Biochemist: The target is a UPF0175 family protein from Candidatus Entotheonella palauensis, or possibly one domain of it.

Target sequence: MIHLEIPDEIVQQLRFPPDRVEMELKRELALHLVRERICTLAQGARLADMERLEFERFLGSRHVPWPGTLDDIRHDLEALERP

Starting minibinder, 84 residues: SEAERQRTIREIGIIISFLSDLKASGFDDGGYDESDPRSRAIYAEDRRTLREYLRTLKRLRRRAGPEFADIIRRLIARIERLLA

The predicted pose of the binder on its target:
């Protein structure tokens, strides 16, 4: 397990409800890591302490773009269908 | 509309990503440990997710443009097999 320290002066300026700062930071980190393909949807959901469908709705509400084209989706589907 | 098209691409991409994760974890081959409570919970959660995605795909089948029809049909068939 790793721990991140955020300076108090920065924490005091964050625009989150005070009793939810840690949770909101983990959600934002998870969103970024998934958007950049650094972690999977499952890993992001776990980091955000959300069920998978909840996390996917969260990504949608933040307009996280799908990084591929329709052709990329066809390719991925073909790869999935290989034995 | 282009916004609806991009939303459809996102929804389908997420579903394919999930199915790829399931395949990699051995879900398709019964890779689940009945003796482990955490494994049983994950399996149940994955089946709930599959059912939700099936509902999404059926909604998309009615609404999405023809360029998505084949992709949606193949995904529905796969999920129905996994839930059978």
């Amino acid at each position: 397990m790793i721990h991140l320290e955020i300076p108090d002066e920065i924490v005091q300026q964050l625009r989150f409800p005070p009793d939810r700062v840690e949770m909101e930071l983990k959600r934002e980190l998870a969103l970024h890591l998934v958007r950049e393909r650094i972690c999977t949807l499952a890993q992001g959901a776990r980091l955000a302490d959300m069920e998978r469908l909840e996390f996917e709705r969260f990504l949608g509400s933040r307009h996280v773009p799908w990084p591929g084209t329709l052709d990329d989706i066809r390719h991925d589907l073909e790869a999935l269908e290989r034995p | 509309s282009e916004a609806e098209r991009q939303r459809t691409i996102r929804e389908i991409g997420i579903i394919i990503s999930f199915l790829s994760d399931l395949k990699a974890s051995g879900f398709d081959d019964g890779g689940y440990d009945e003796s482990d409570p955490r494994s049983r919970a994950i399996y149940a959660e994955d089946r709930r997710t599959l059912r939700e995605y099936l509902r999404t795909l059926k909604r998309l089948r009615r609404r999405a443009g023809p360029e998505f029809a084949d992709i949606i049909r193949r995904l529905i068939a796969r999920i129905e097999r996994l839930l059978a």

Where is the site?

Structural biologist: It spans target helices and loops, with hydrophobic residues such as Leu41, Trp66 and Leu80 alongside charged Arg52 and Glu56. All structures and binding effects here are computed rather than measured.

Biochemist: What happens with binder Tyr53 to Arg plus Arg78 to Tyr?

Structural biologist: Tyr53 lies against target Glu56 and hydrogen-bonds to it, while Arg78 touches target Leu80. The pair is predicted to be neutral and is not kept. Tyr78 still touches Leu80. Arg53 forms a salt bridge with Glu56, perhaps offset by repulsion from target Arg52.

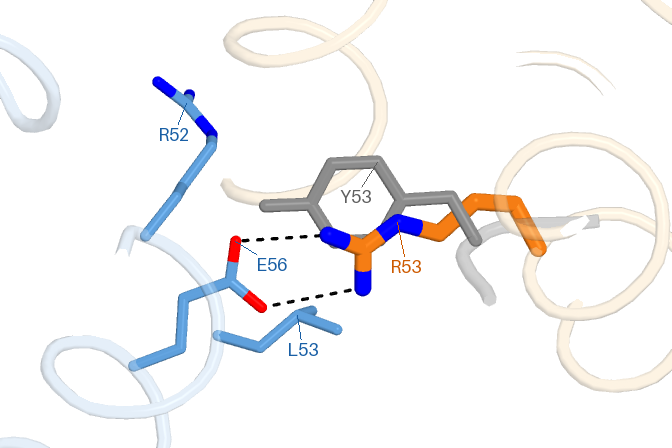
Tyr53 to Arg, with the old side chain gray, the new one orange, and target Arg52, Leu53 and Glu56 blue. Throughout, dashed lines are the polar contacts of just the one model drawn; the text follows the consensus of the predictions, so the two can differ.

Biochemist: And Tyr53 to Lys alone?

Structural biologist: Replacing that same partner of target Glu56 leaves predicted affinity about unchanged, so the starting design stays. Lysine's salt bridge to Glu56 seems an even trade for tyrosine's contacts.

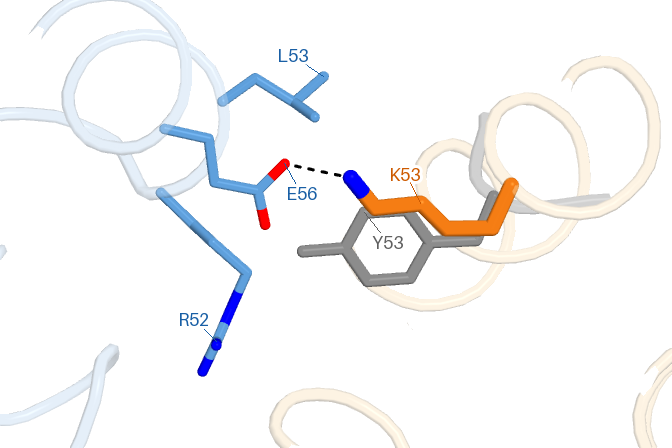
Tyr53 to Lys beside target Arg52, Leu53 and Glu56.

Biochemist: What about binder Glu45 to Leu with Arg74 to Gln?

Structural biologist: Glu45 grazes target Arg52, while Arg74 touches target Leu77 and pairs with target Glu81. This variant is predicted to be deleterious. Losing the salt bridge may matter, but the binder cannot be placed reliably, so the cause is unclear.

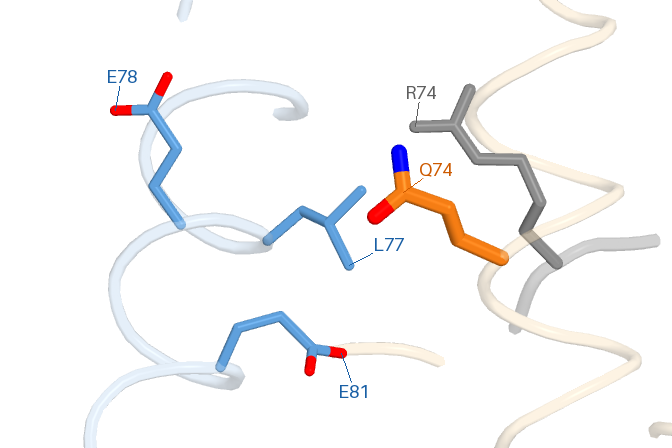
Binder Arg74 to Gln near target Leu77, Glu78 and Glu81.

Biochemist: What does Thr49 to Ile do?

Structural biologist: Thr49 scarcely reaches target Arg52. Predicted affinity is higher with isoleucine, making this the current lead. The larger, nonpolar side chain rests against target Arg52 and Leu53, probably burying more surface. Binder Arg48 also gains a salt bridge to target Glu51.

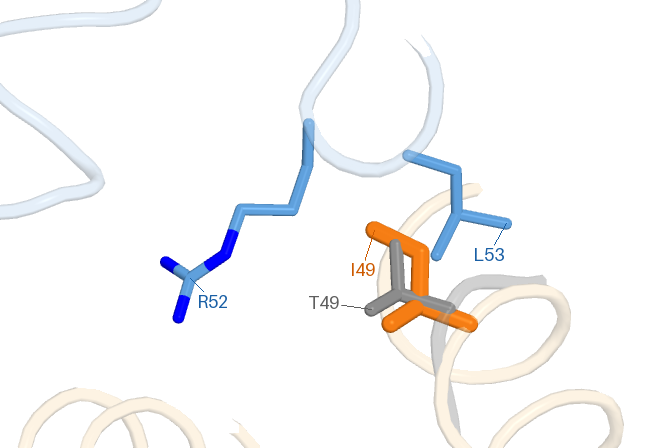
Thr49 to Ile beside target Arg52 and Leu53.

Biochemist: How about Arg10 to Val with Arg78 to Met?

Structural biologist: Arg10 hydrogen-bonds to the target backbone at Glu56 and Val64 and touches Trp66; Arg78 meets target Leu80. Predicted affinity is lower. Val10 touches target Pro65 and Trp66, and Met78 keeps Leu80, but binder Ile14 loses Trp66. Valine may be too small to compensate for the lost bonds, though neither substitution is isolated.

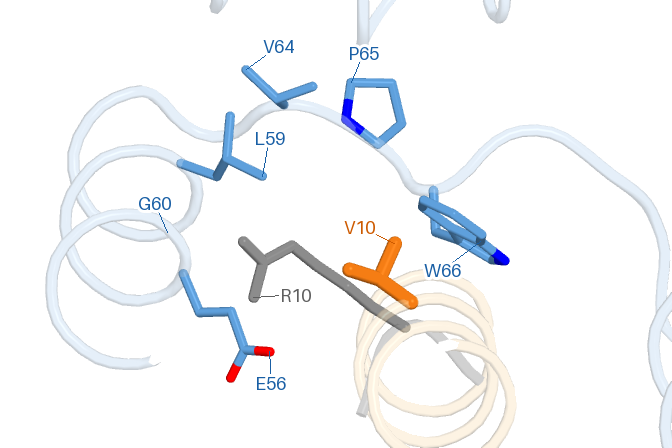
Arg10 to Val near target Glu56, Val64, Pro65 and Trp66.

Biochemist: And Phe18 to Gln?

Structural biologist: Phe18 lies against target Arg52. The substitution is predicted to be deleterious. Glutamine contacts target Leu41 instead, and binder Asp21 loses its salt bridge to Arg52, although binder Asp46 gains one. An aromatic face probably suits this arginine better.

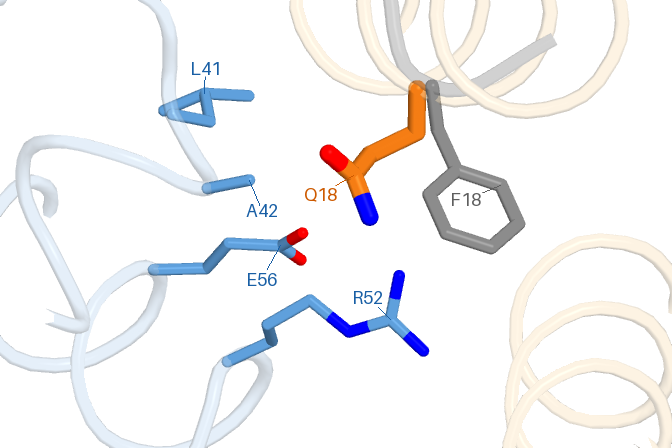
Phe18 to Gln near target Leu41 and Arg52.

Biochemist: What about Ser17 to Glu?

Structural biologist: Ser17 only brushes target Leu41, Arg52 and Trp66. Glutamate is predicted to be beneficial and joins the current lead. It reaches Leu41 and hydrogen-bonds to its backbone, apparently outweighing the loss of binder Asp21's salt bridge to Arg52.

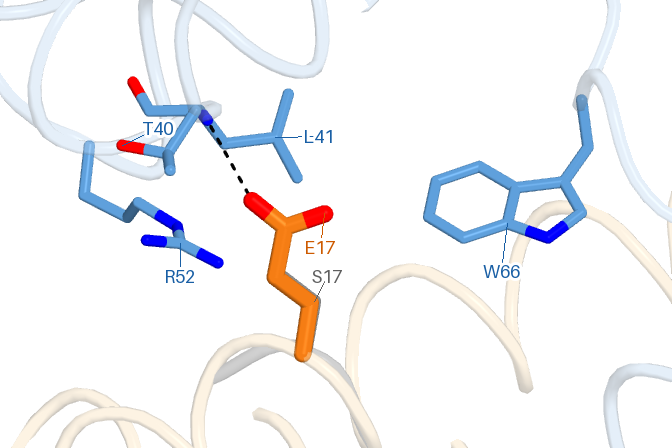
Ser17 to Glu among target Thr40, Leu41, Arg52 and Trp66.

Biochemist: How does Phe18 to Ala fare?

Structural biologist: The ring still covers target Arg52 in the current lead. Without it, predicted affinity is far lower. Alanine hardly reaches Arg52, and binder Tyr53 loses a hydrogen bond to that arginine, again suggesting that the ring matters.

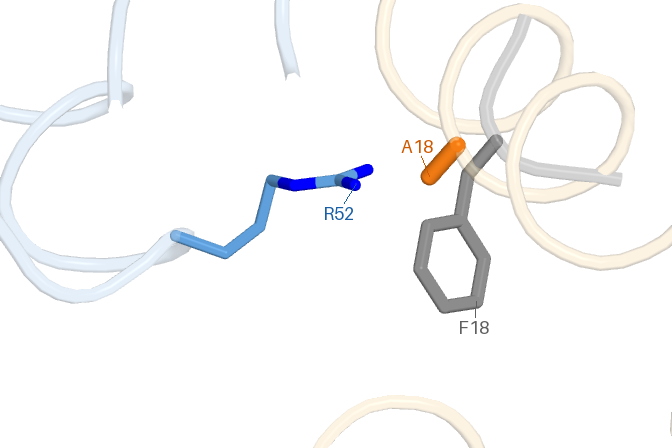
Phe18 to Ala beside target Arg52.

Biochemist: And Lys23 to Phe?

Structural biologist: Lys23 touches target Leu80 and hydrogen-bonds to the target backbone at Leu80 and Arg82. This is predicted to be deleterious. Phenylalanine still touches Leu80, but the binder shifts and its Arg78 loses that contact. The ring cannot donate lysine's hydrogen bonds, which likely anchor this end.

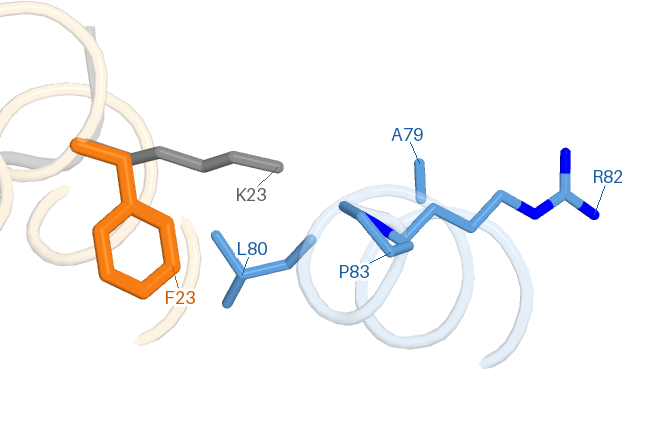
Lys23 to Phe near target Leu80, Arg82 and Pro83.

Biochemist: What happens with Asp21 to Ala?

Structural biologist: Asp21 now makes only glancing contact with target Ala42 and Arg52. The substitution is predicted to be strongly deleterious. Alanine has no consistent target partner, but the contacts do not explain so large an effect.

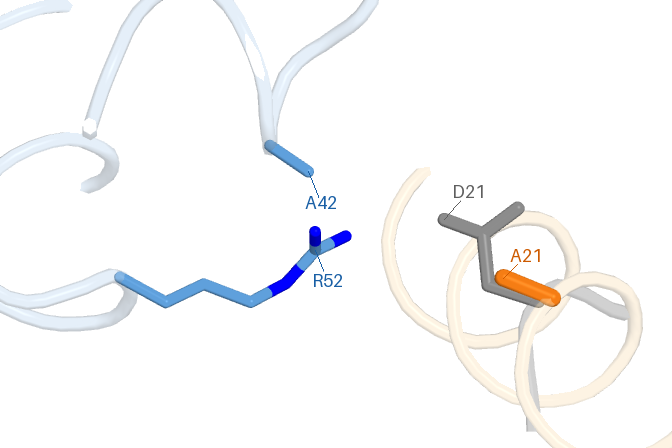
Asp21 to Ala near target Ala42 and Arg52.

Biochemist: And Arg10 to Phe?

Structural biologist: Arg10 still bonds to the target backbone and leans on target Trp66. Predicted affinity is higher, so Phe10 is carried forward. Its ring meets target Leu59, Gly60, Val64 and Trp66, and binder Asp21 regains its salt bridge. Broad hydrophobic contact plausibly more than repays the lost hydrogen bonds.

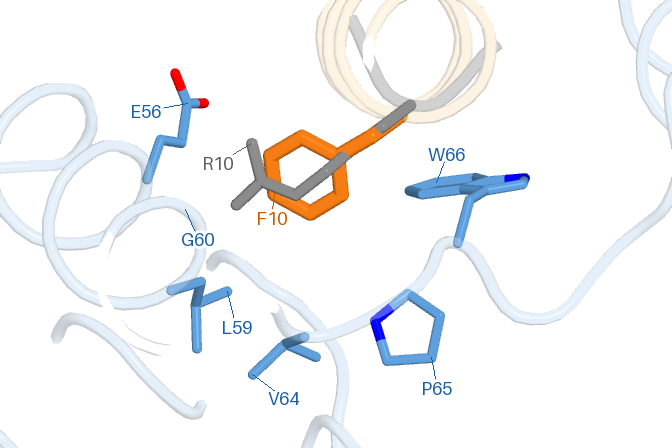
Arg10 to Phe among target Leu59, Gly60, Val64 and Trp66.

Biochemist: What about Ile49 to Tyr?

Structural biologist: Ile49 sits against target Arg52 and Leu53. Tyrosine is predicted to be deleterious. It keeps both contacts and adds a hydrogen bond to target Glu51, while binder Phe10 loses target Gly60. The extra bulk may disturb the fit elsewhere.

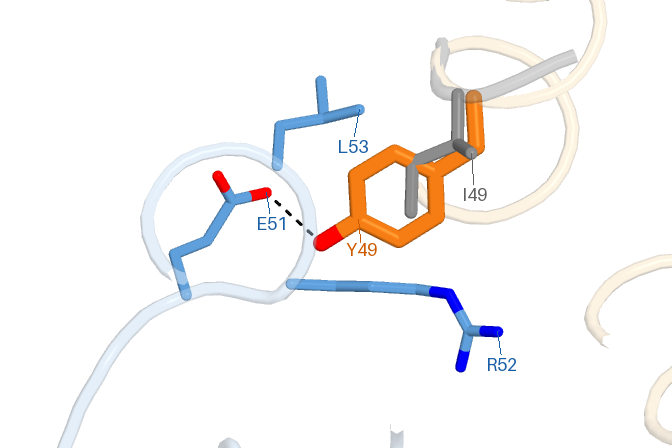
Ile49 to Tyr beside target Glu51, Arg52 and Leu53.

Biochemist: What does Arg78 to Tyr do on its own?

Structural biologist: Arg78 rests on target Leu80. This variant is predicted to be neutral, and the current lead stands. Tyrosine keeps that contact, suggesting either side chain can cover the leucine. Binder Ile71 gains target Leu70, while binder Asp21 loses its salt bridge.

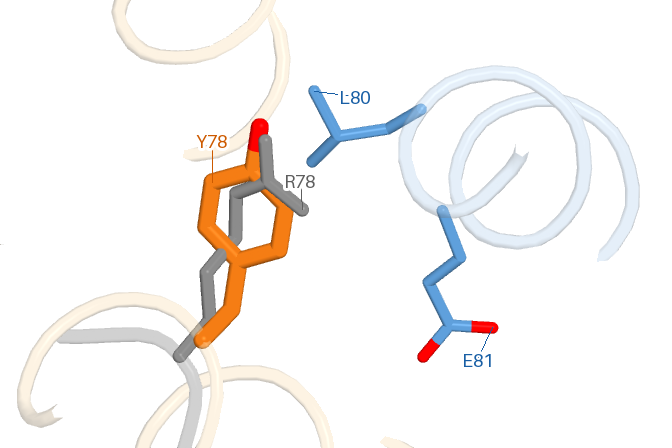
Arg78 to Tyr beside target Leu80 and Glu81.

Biochemist: And Phe10 to Glu with Glu45 to Asp?

Structural biologist: Phe10 covers the patch around target Trp66, and Glu45 sits near the like charge of target Glu51. Predicted affinity is much lower. Glu10 touches Trp66 and bonds to its backbone but loses the rest of the patch; Asp45 has no lasting target contact. Placing a charge on a hydrophobic surface is the likelier cost, though the two effects cannot be separated.

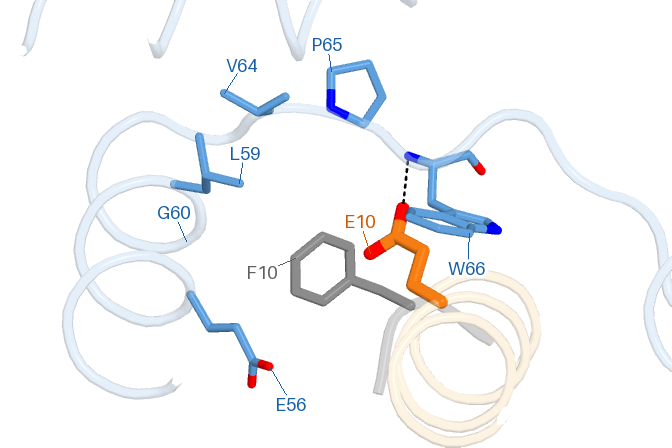
Phe10 to Glu near target Leu59, Gly60, Val64 and Trp66.

Biochemist: How about Ile9 to Lys with Ile14 to Val?

Structural biologist: Ile9 touches target Trp66 and Ile73; Ile14 touches target Leu41, Glu56 and Trp66. Together the substitutions are predicted to be beneficial, and both enter the current lead. Those contacts persist, and Lys9 adds hydrogen bonds to the target backbone at Trp66 and Gly68. These may explain the gain, but valine could also contribute.

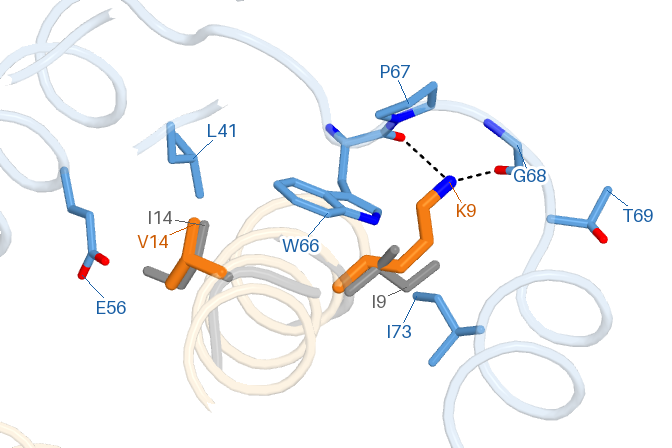
Ile9 to Lys and Ile14 to Val with target Leu41, Glu56, Trp66, Gly68 and Ile73.

Biochemist: And Glu17 to Val?

Structural biologist: Glu17 contacts target Leu41 and Trp66 and bonds to Leu41's backbone. With valine, predicted affinity is lower. Both contacts remain, but the hydrogen bond disappears and binder Phe10 loses target Gly60. Since serine also trails glutamate, this position probably needs both reach and a hydrogen-bond acceptor.

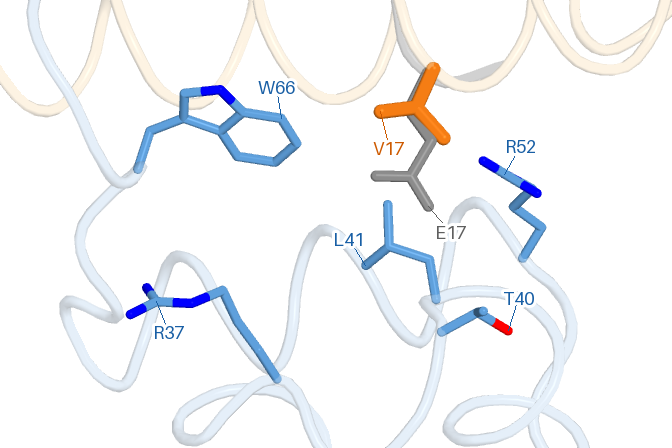
Glu17 to Val near target Thr40, Leu41 and Trp66.

Biochemist: Which design is best overall?

Structural biologist: The one combining Ile9 to Lys, Arg10 to Phe, Ile14 to Val, Ser17 to Glu and Thr49 to Ile. Its predicted affinity is far higher than the starting design's, and its interface is modelled with confidence.

Final sequence: SEAERQRTKFEIGVIIEFLSDLKASGFDDGGYDESDPRSRAIYAEDRRILREYLRTLKRLRRRAGPEFADIIRRLIARIERLLA

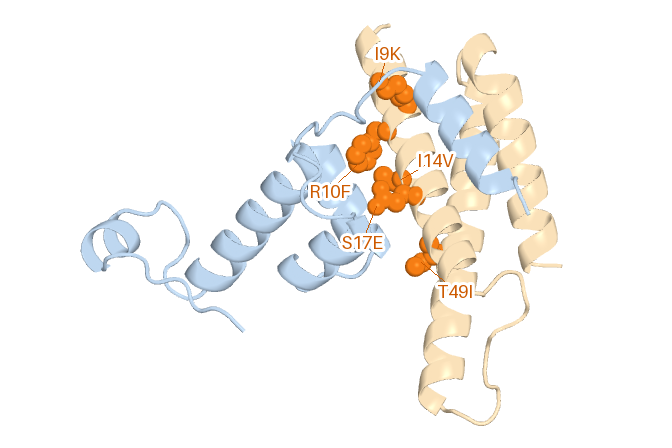
The final complex, with the target pale blue, the binder pale orange and the substituted side chains as orange spheres.

Biochemist: So what does this target want from a binder?

Structural biologist: The predictions favor an interface centered on the binder's first helix, with aromatic rings at position 10, against the target's Trp66 patch, and 18, against target Arg52. They also favor long polar side chains that reach the target backbone: Glu17, Lys23 and Lys9, the last assessed only alongside Val14. Binder Asp21 is worth keeping, though its role is uncertain.

On the second helix, they favor a medium-sized hydrophobic residue at 49, while 53 accepts tyrosine or lysine opposite target Glu56. The third helix covers target Leu70, Leu77 and Leu80, with arginine or tyrosine tolerated at binder position 78.

They argue against removing either first-helix ring, trading the backbone bonds at 17 or 23 for nonpolar contact alone, and enlarging 49 to tyrosine. Less certainly, they disfavor valine or glutamate at 10 and the loss of binder Arg74's salt bridge to target Glu81.